Editing a minibinder against a Bacteroidota esterase

The target is an esterase from Bacteroidota.

Target sequence: MARMKIEMPIEWHFETRIEVRVTDLNYGDHLGNQQFLAYAQEARVKFFAKFGLEELKFGGISLIQADAALVFKCEGHLNDIVCIEVAIERISSSSFNLFYRFTNETKNKLMAEIRTALVCFDYKTGRPVPLSEEALNSGIFD

Starting binder sequence: SLEDFTILSLEKDGDKYTLRFKYGGKEYEVVFYVDEENPSELNVYMVQLYDDSPLMLALSVIDEIKQ

Backbone model:
């Protein structure tokens, strides 16, 4: 059990809000757990765009996900307002973590915590590559 | 695609579940923990996923298993 607890950051770097739509529900009942990844992707794209970066070309380099840890605490329902906070943490010369904290603002409850590790990757060689100067100079890691 | 999806195994060791599946010509493993006292709670860990698609599929499968 101890290894499933995510060490969340103290400082958060970005936030956005999504209202739960009927098309996001499993069986018309609650926000599907897989939909948290879709919400995370929307938040990630907006966060990257703030620094002039793109998900498919992160400072001109592709990203892959190395691993993910997810903790789901509480369901969301139709018309709930979900706040998604994003934080970034550099791991190495080629990799970083993204953290997401999902809060149901309508009900004032923590919904989920997610951490993904991302690696700059060259699909032609099949190998990790360093973070580009564009990414390092963007300010996203400051 | 979903057309290439196959469940290979589901193993339980205490409260730890290990789901192995094949998707898009690659094999994946996801570990999850279900809290019987708090059934809304779910802890999931997955390695070597490349992008979100295998994890999204894994989460959907886990939800079906729990039902």
């Amino acid at each position: 059990m101890a290894r499933m607890k995510i060490e969340m950051p103290i400082e958060w770097h970005f936030e956005t809000r999504i209202e739960v739509r009927v098309t996001d529900l499993n069986y018309g009942d609650h926000l599907g757990n897989q939909q948290f990844l879709a919400y995370a992707q929307e938040a990630r794209v907006k966060f990257f765009a703030k620094f002039g970066l793109e998900e498919l070309k992160f400072g001109g380099i592709s990203l892959i996900q190395a691993d993910a840890a997810l903790v789901f605490k509480c369901e969301g329902h139709l018309n709930d307002i979900v706040c998604i906070e994003v934080a970034i943490e550099r791991i190495s010369s080629s990799s970083f973590n993204l953290f997401y904290r999902f809060t149901n603002e309508t009900k004032n409850k923590l919904m989920a915590e997610i951490r993904t590790a991302l690696v700059c990757f060259d699909y032609k060689t099949g190998r990790p590559v360093p973070l580009s100067e564009e990414a390092l100079n963007s300010g996203i890691f400051d | 695609s979903l057309e290439d999806f196959t469940i290979l195994s589901l193993e339980k060791d205490g409260d730890k579940y290990t789901l192995r599946f094949k998707y898009g010509g690659k094999e994946y493993e996801v570990v999850f923990y279900v809290d019987e006292e708090n059934p809304s709670e779910l802890n999931v860990y997955m390695v070597q996923l490349y992008d979100d698609s295998p994890l999204m599929l894994a989460l959907s499968v886990i939800d079906e298993i729990k039902q």

Every structure and every effect on binding described here is a computed prediction, not a measurement.

1. What happens if the starting binder takes V to R at position 47, L to V at position 55 and M to A at position 56? Prediction: affinity rises. In the binder's helix, V55 still meets target L37 and L70, while A56 gives up most of methionine's contact with target Q34 and L37. On its strand, R47 only grazes target A66 and D67. Nearby, binder L49 gains a backbone hydrogen bond to target A66, and binder Y50 reaches target F121. Smaller helix residues may let this loop settle, though no single edit can be credited. This mutant becomes the parent, the design on which further edits are made and judged.

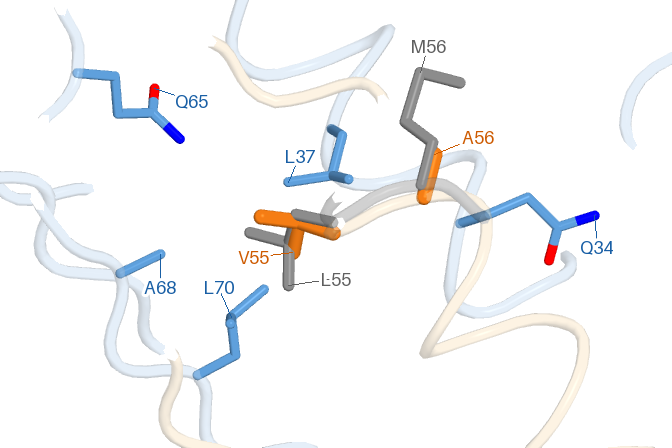
L to V at position 55 and M to A at position 56 near target Q34, L37 and L70, with old side chains gray, new ones orange and target residues blue. Each close-up shows one of several predicted models, with close polar atoms joined by dashes; some don't hold up in repeat predictions, and the text doesn't count them.

2. What does Y to V at position 50 do in the binder's loop? Prediction: binding is weaker. Valine keeps the backbone bond to target Q65 and the contact with target I64 but loses target F121, suggesting that the ring's reach matters.

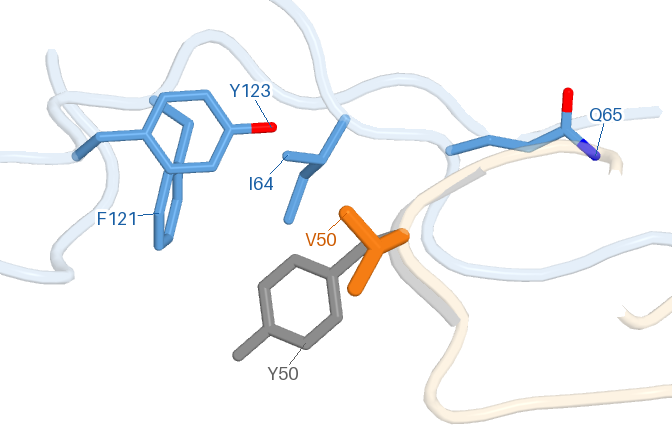
Y to V at position 50, with target I64, Q65, F121 and Y123.

3. How about Q to V at position 48? Prediction: the edit is expected to hurt. Its own backbone bond to target A66 survives, but neighbouring binder L49 loses its hold on that residue. A branched valine may shift the loop's shape.

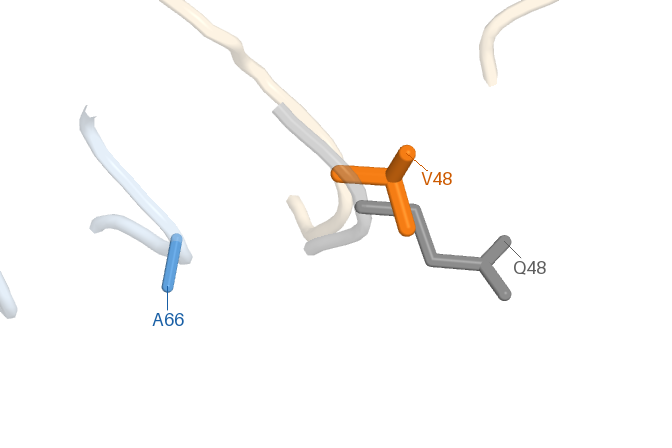
Q to V at position 48, beside target A66.

4. Suppose we combine L to F at position 49, D to V at position 52 and A to V at position 56? Prediction: affinity falls sharply. Binder F49 spreads over target Q65 to A68 but lacks leucine's backbone bond to A66. Binder V52 leans on target L37, while binder V55 loses target L70. The added hydrophobic bulk may displace existing contacts.

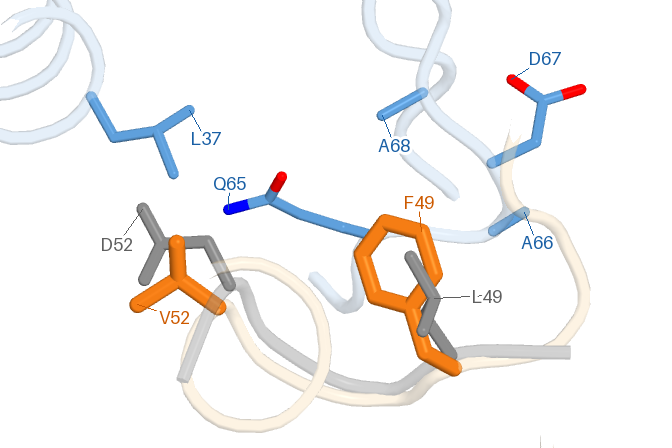
L to F at position 49 and D to V at position 52, with target L37 and Q65 to A68.

5. What follows from M to F at position 46, D to E at position 51 and Q to E at position 67? Prediction: the combination is strongly deleterious. Binder F46 adds contact with target L70, and neither glutamate finds a lasting partner. Binder Y50, meanwhile, lets go of target I64, Q65 and F121, which probably outweighs the gain.

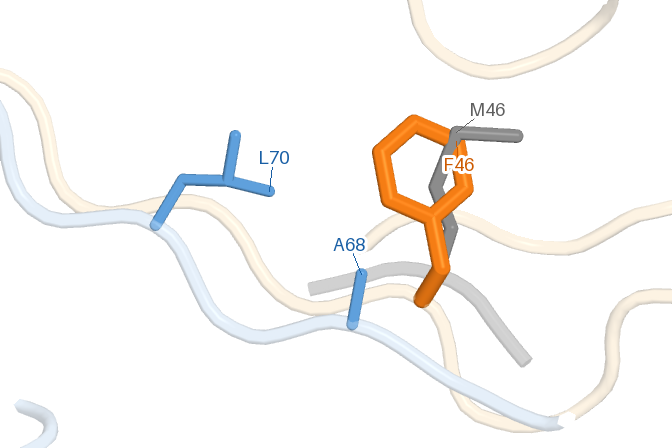
M to F at position 46, with target A68 and L70.

6. And D to N at position 51, alone? Prediction: the edit is neutral. Either residue only brushes target Q65, so the charge seems unimportant here. The parent stays.

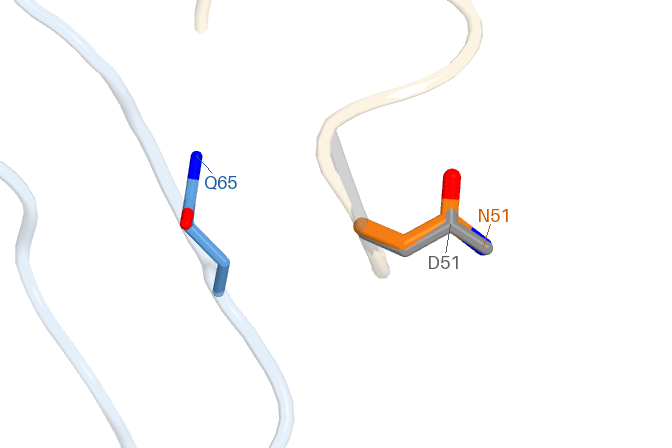
D to N at position 51, beside target Q65.

7. Where do R to H at position 47, V to T at position 55 and L to E at position 59 lead? Prediction: binding is far weaker, and the mutant cannot be placed reliably. In the parent, V55 and L59 together cover target L37, L70 and F72. Polar groups, especially a charge, would plausibly be costly to bury there, though the edits are not separated.

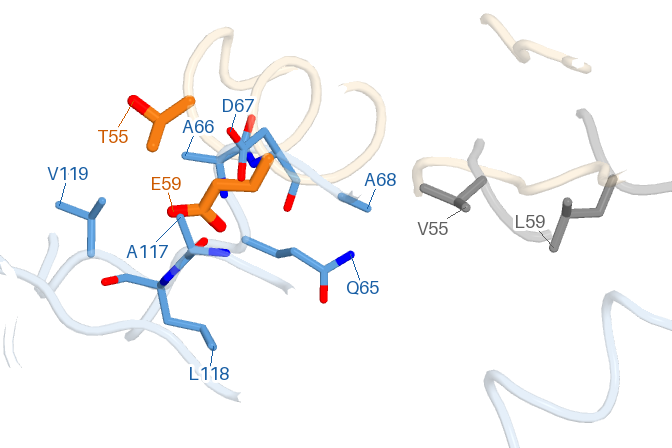
V to T at position 55 and L to E at position 59, laid onto the parent's pose, with target Q65 to A68 and A117 to V119.

8. What would you expect from V to K at position 44? Prediction: affinity decreases greatly. The parent's V44 lies against target L70 and pairs with its backbone. Lysine makes no stable contact, and the binder sits differently, perhaps because this nonpolar site cannot accommodate a charge.

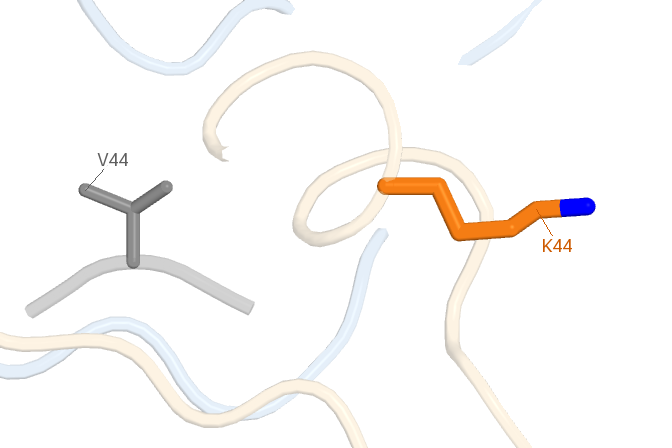
V to K at position 44, with the parent laid onto the mutant's pose.

9. How does E to T at position 64 fare? Prediction: affinity is about unchanged. The glutamate merely skims target Y27, so little seems to be lost when threonine drops that contact. The edit is not kept.

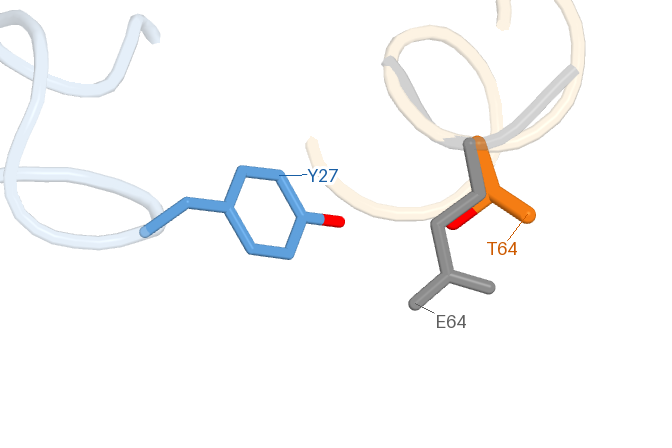
E to T at position 64, near target Y27.

10. What about M to K at position 46? Prediction: this is expected to hurt badly, and no trustworthy bound arrangement emerges. The parent's M46 bonds to target A68 through its backbone, which lysine could also do, so the contacts alone do not explain the result. The position may need a nonpolar side chain.

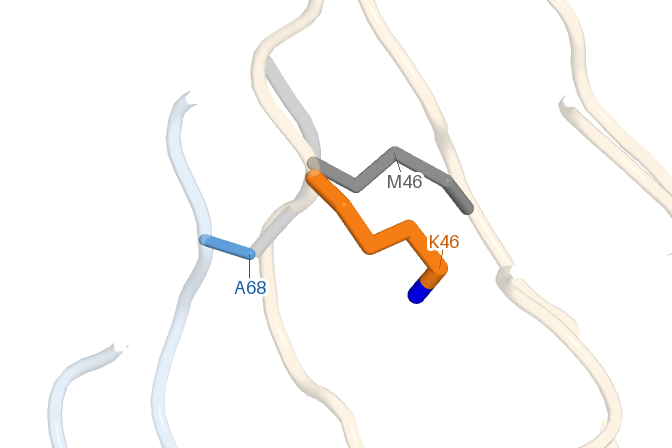
M to K at position 46, beside target A68.

11. What comes of N to H at position 43, Y to R at position 45 and D to E at position 63? Prediction: binding stays much the same. Binder H43 gains a hydrogen bond to the backbone of target M4. However, R45 lacks tyrosine's bond to target D67, and E63 lacks aspartate's bonds to target N26 and N33. Gains and losses may cancel, and the parent is retained.

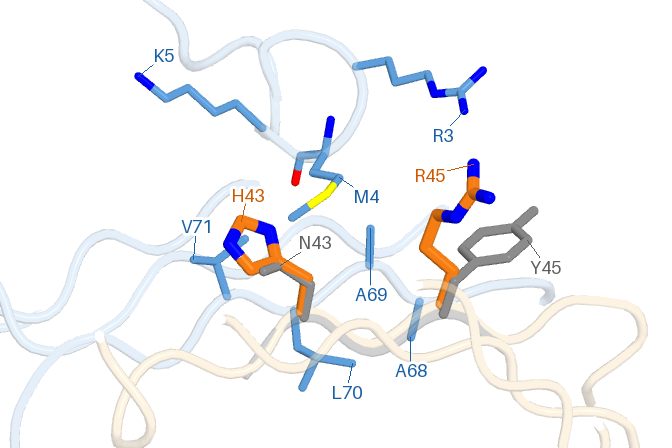
N to H at position 43 and Y to R at position 45, with target M4, A69 and V71.

12. How do L to H at position 42, Y to M at position 45 and A to T at position 56 turn out? Prediction: affinity falls steeply. Binder H42 keeps target F72 and bonds to target N33, but binder M45 leaves target D67 to A69 for M4. In the helix, T56 meets target Q34, while L59 loses that residue and V55 loses target L70. Looser hydrophobic packing may be responsible, though the edit behind it is uncertain.

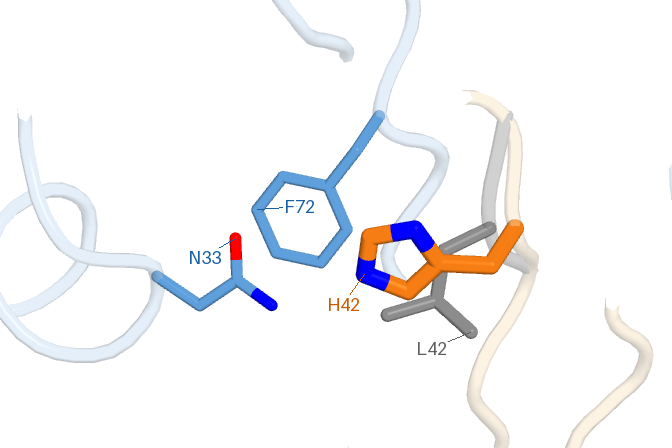
L to H at position 42, with target N33 and F72.

13. What is the effect of N to Q at position 43? Prediction: it is neutral. Glutamine stays against target V71 and adds a hydrogen bond to the backbone of target M4, which may only replace a bond to water. The parent is unchanged.

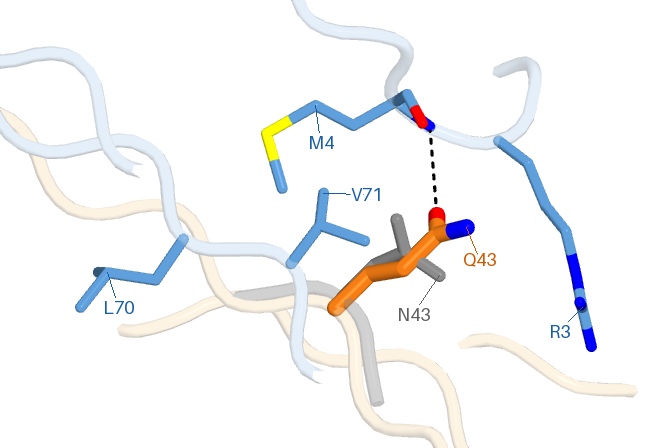
N to Q at position 43, with target M4 and V71.

14. What if we make D to Q at position 15, V to L at position 34 and Y to F at position 45? Prediction: affinity holds roughly level. Binder Q15 gives up a salt bridge to target R3, which position 34 hardly reaches either way. Binder F45 loses the bond to target D67 but rests against target M4 and A69. Neither polar link appears essential, and the edits are not carried forward.

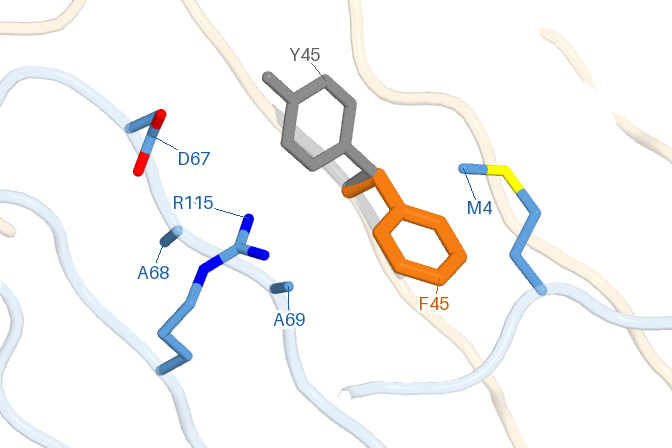
Y to F at position 45, with target M4, D67 and A69.

15. What does L to D at position 49 bring? Prediction: binding is much weaker. Leucine lies along target A66 and D67 and makes a backbone bond, whereas aspartate holds no contact. Binder Y50 also loses its backbone bond to target Q65. Repulsion from target D67 could be prying the loop away.

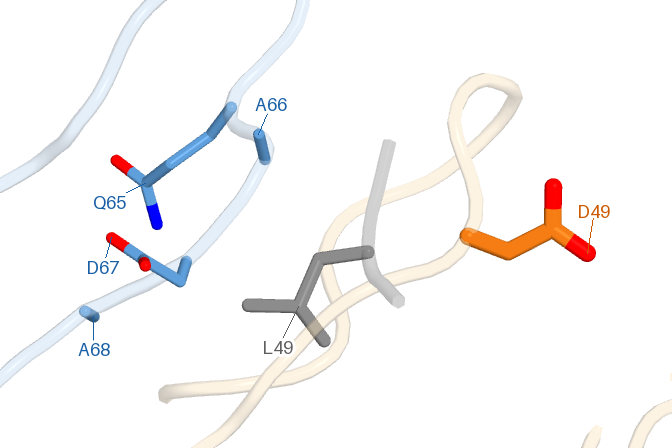
L to D at position 49, with target Q65 to A68.

16. And N to A at position 43? Prediction: affinity increases. Alanine trades asparagine's contact with target V71 for one with target M4. Histidine and glutamine also reached M4 without a gain, so that contact is an incomplete explanation; a small nonpolar group may simply be cheaper to bury. This mutant becomes the parent.

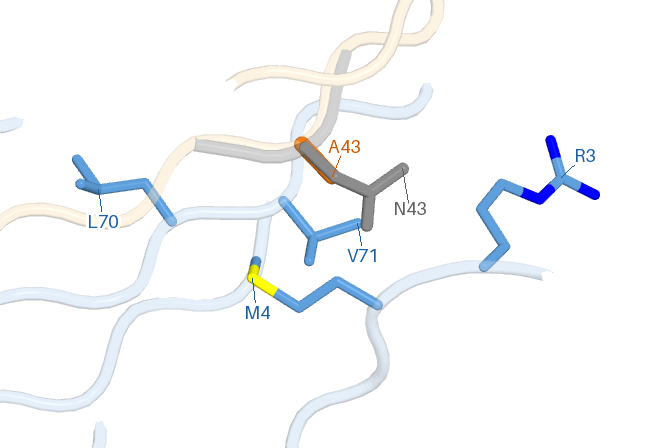
N to A at position 43, with target M4 and V71.

17. How does the binder respond to S to L at position 60? Prediction: the edit is highly deleterious, leaving the binder's placement uncertain. Serine only lightly meets target Q34, so lost contacts explain little. Leucine may be too large for the space.

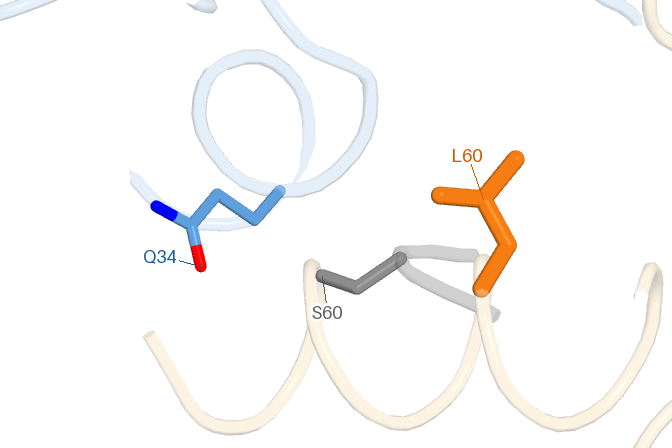
S to L at position 60, near target Q34.

18. What happens with M to W at position 46, V to W at position 55 and L to Q at position 59? Prediction: affinity decreases sharply, with no dependable model of the complex. The parent's residues face target A68, L37, L70 and F72. The tryptophans may crowd this surface while glutamine removes nonpolar cover, but their shares cannot be told apart.

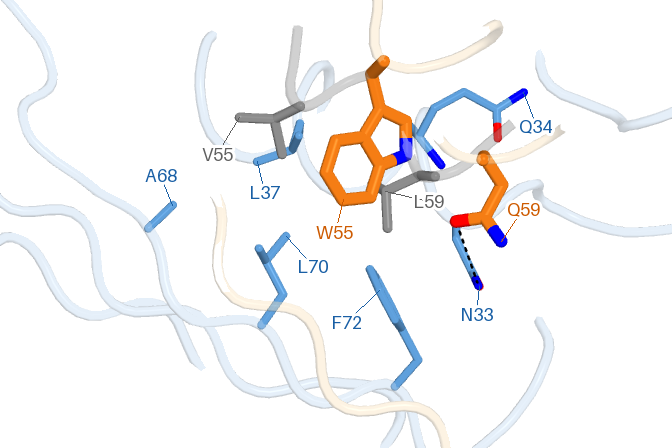
V to W at position 55 and L to Q at position 59, with target Q34, L37, L70 and F72.

The best design is mutant 16, whose predicted binding is far stronger than the starting binder's. It carries N to A at position 43, V to R at position 47, L to V at position 55 and M to A at position 56.

Final binder sequence: SLEDFTILSLEKDGDKYTLRFKYGGKEYEVVFYVDEENPSELAVYMRQLYDDSPVALALSVIDEIKQ

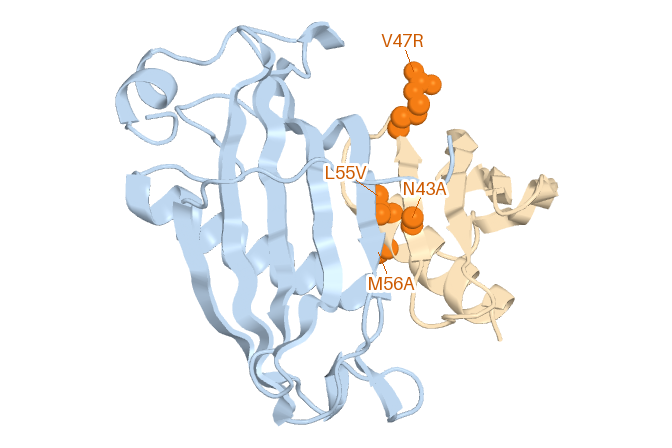
The whole final complex, with the target pale blue, the binder pale orange and side chains that differ from the start as orange spheres.

What does this target want from a binder? The predictions favor a strand and loop that pair with the target's backbone, joining binder L42, V44, M46, Q48, L49 and Y50 to the target stretch from F72 to Q65. Along the binder, they favor moderate nonpolar side chains at 42, 44, 46 and 49, alanine at 43, glutamine over valine at 48, and tyrosine over valine at 50. In the helix, they favor V55 and L59 against target L37, L70 and F72, with small residues at 56 and 60, although the evidence for 42, 55, 56 and 59 comes only from combined edits. Binder positions 51 and 64 tolerate the polar swaps tried. The predictions argue against lysine at 44 or 46, aspartate at 49, and extra bulk or polarity on the helix face that meets the target.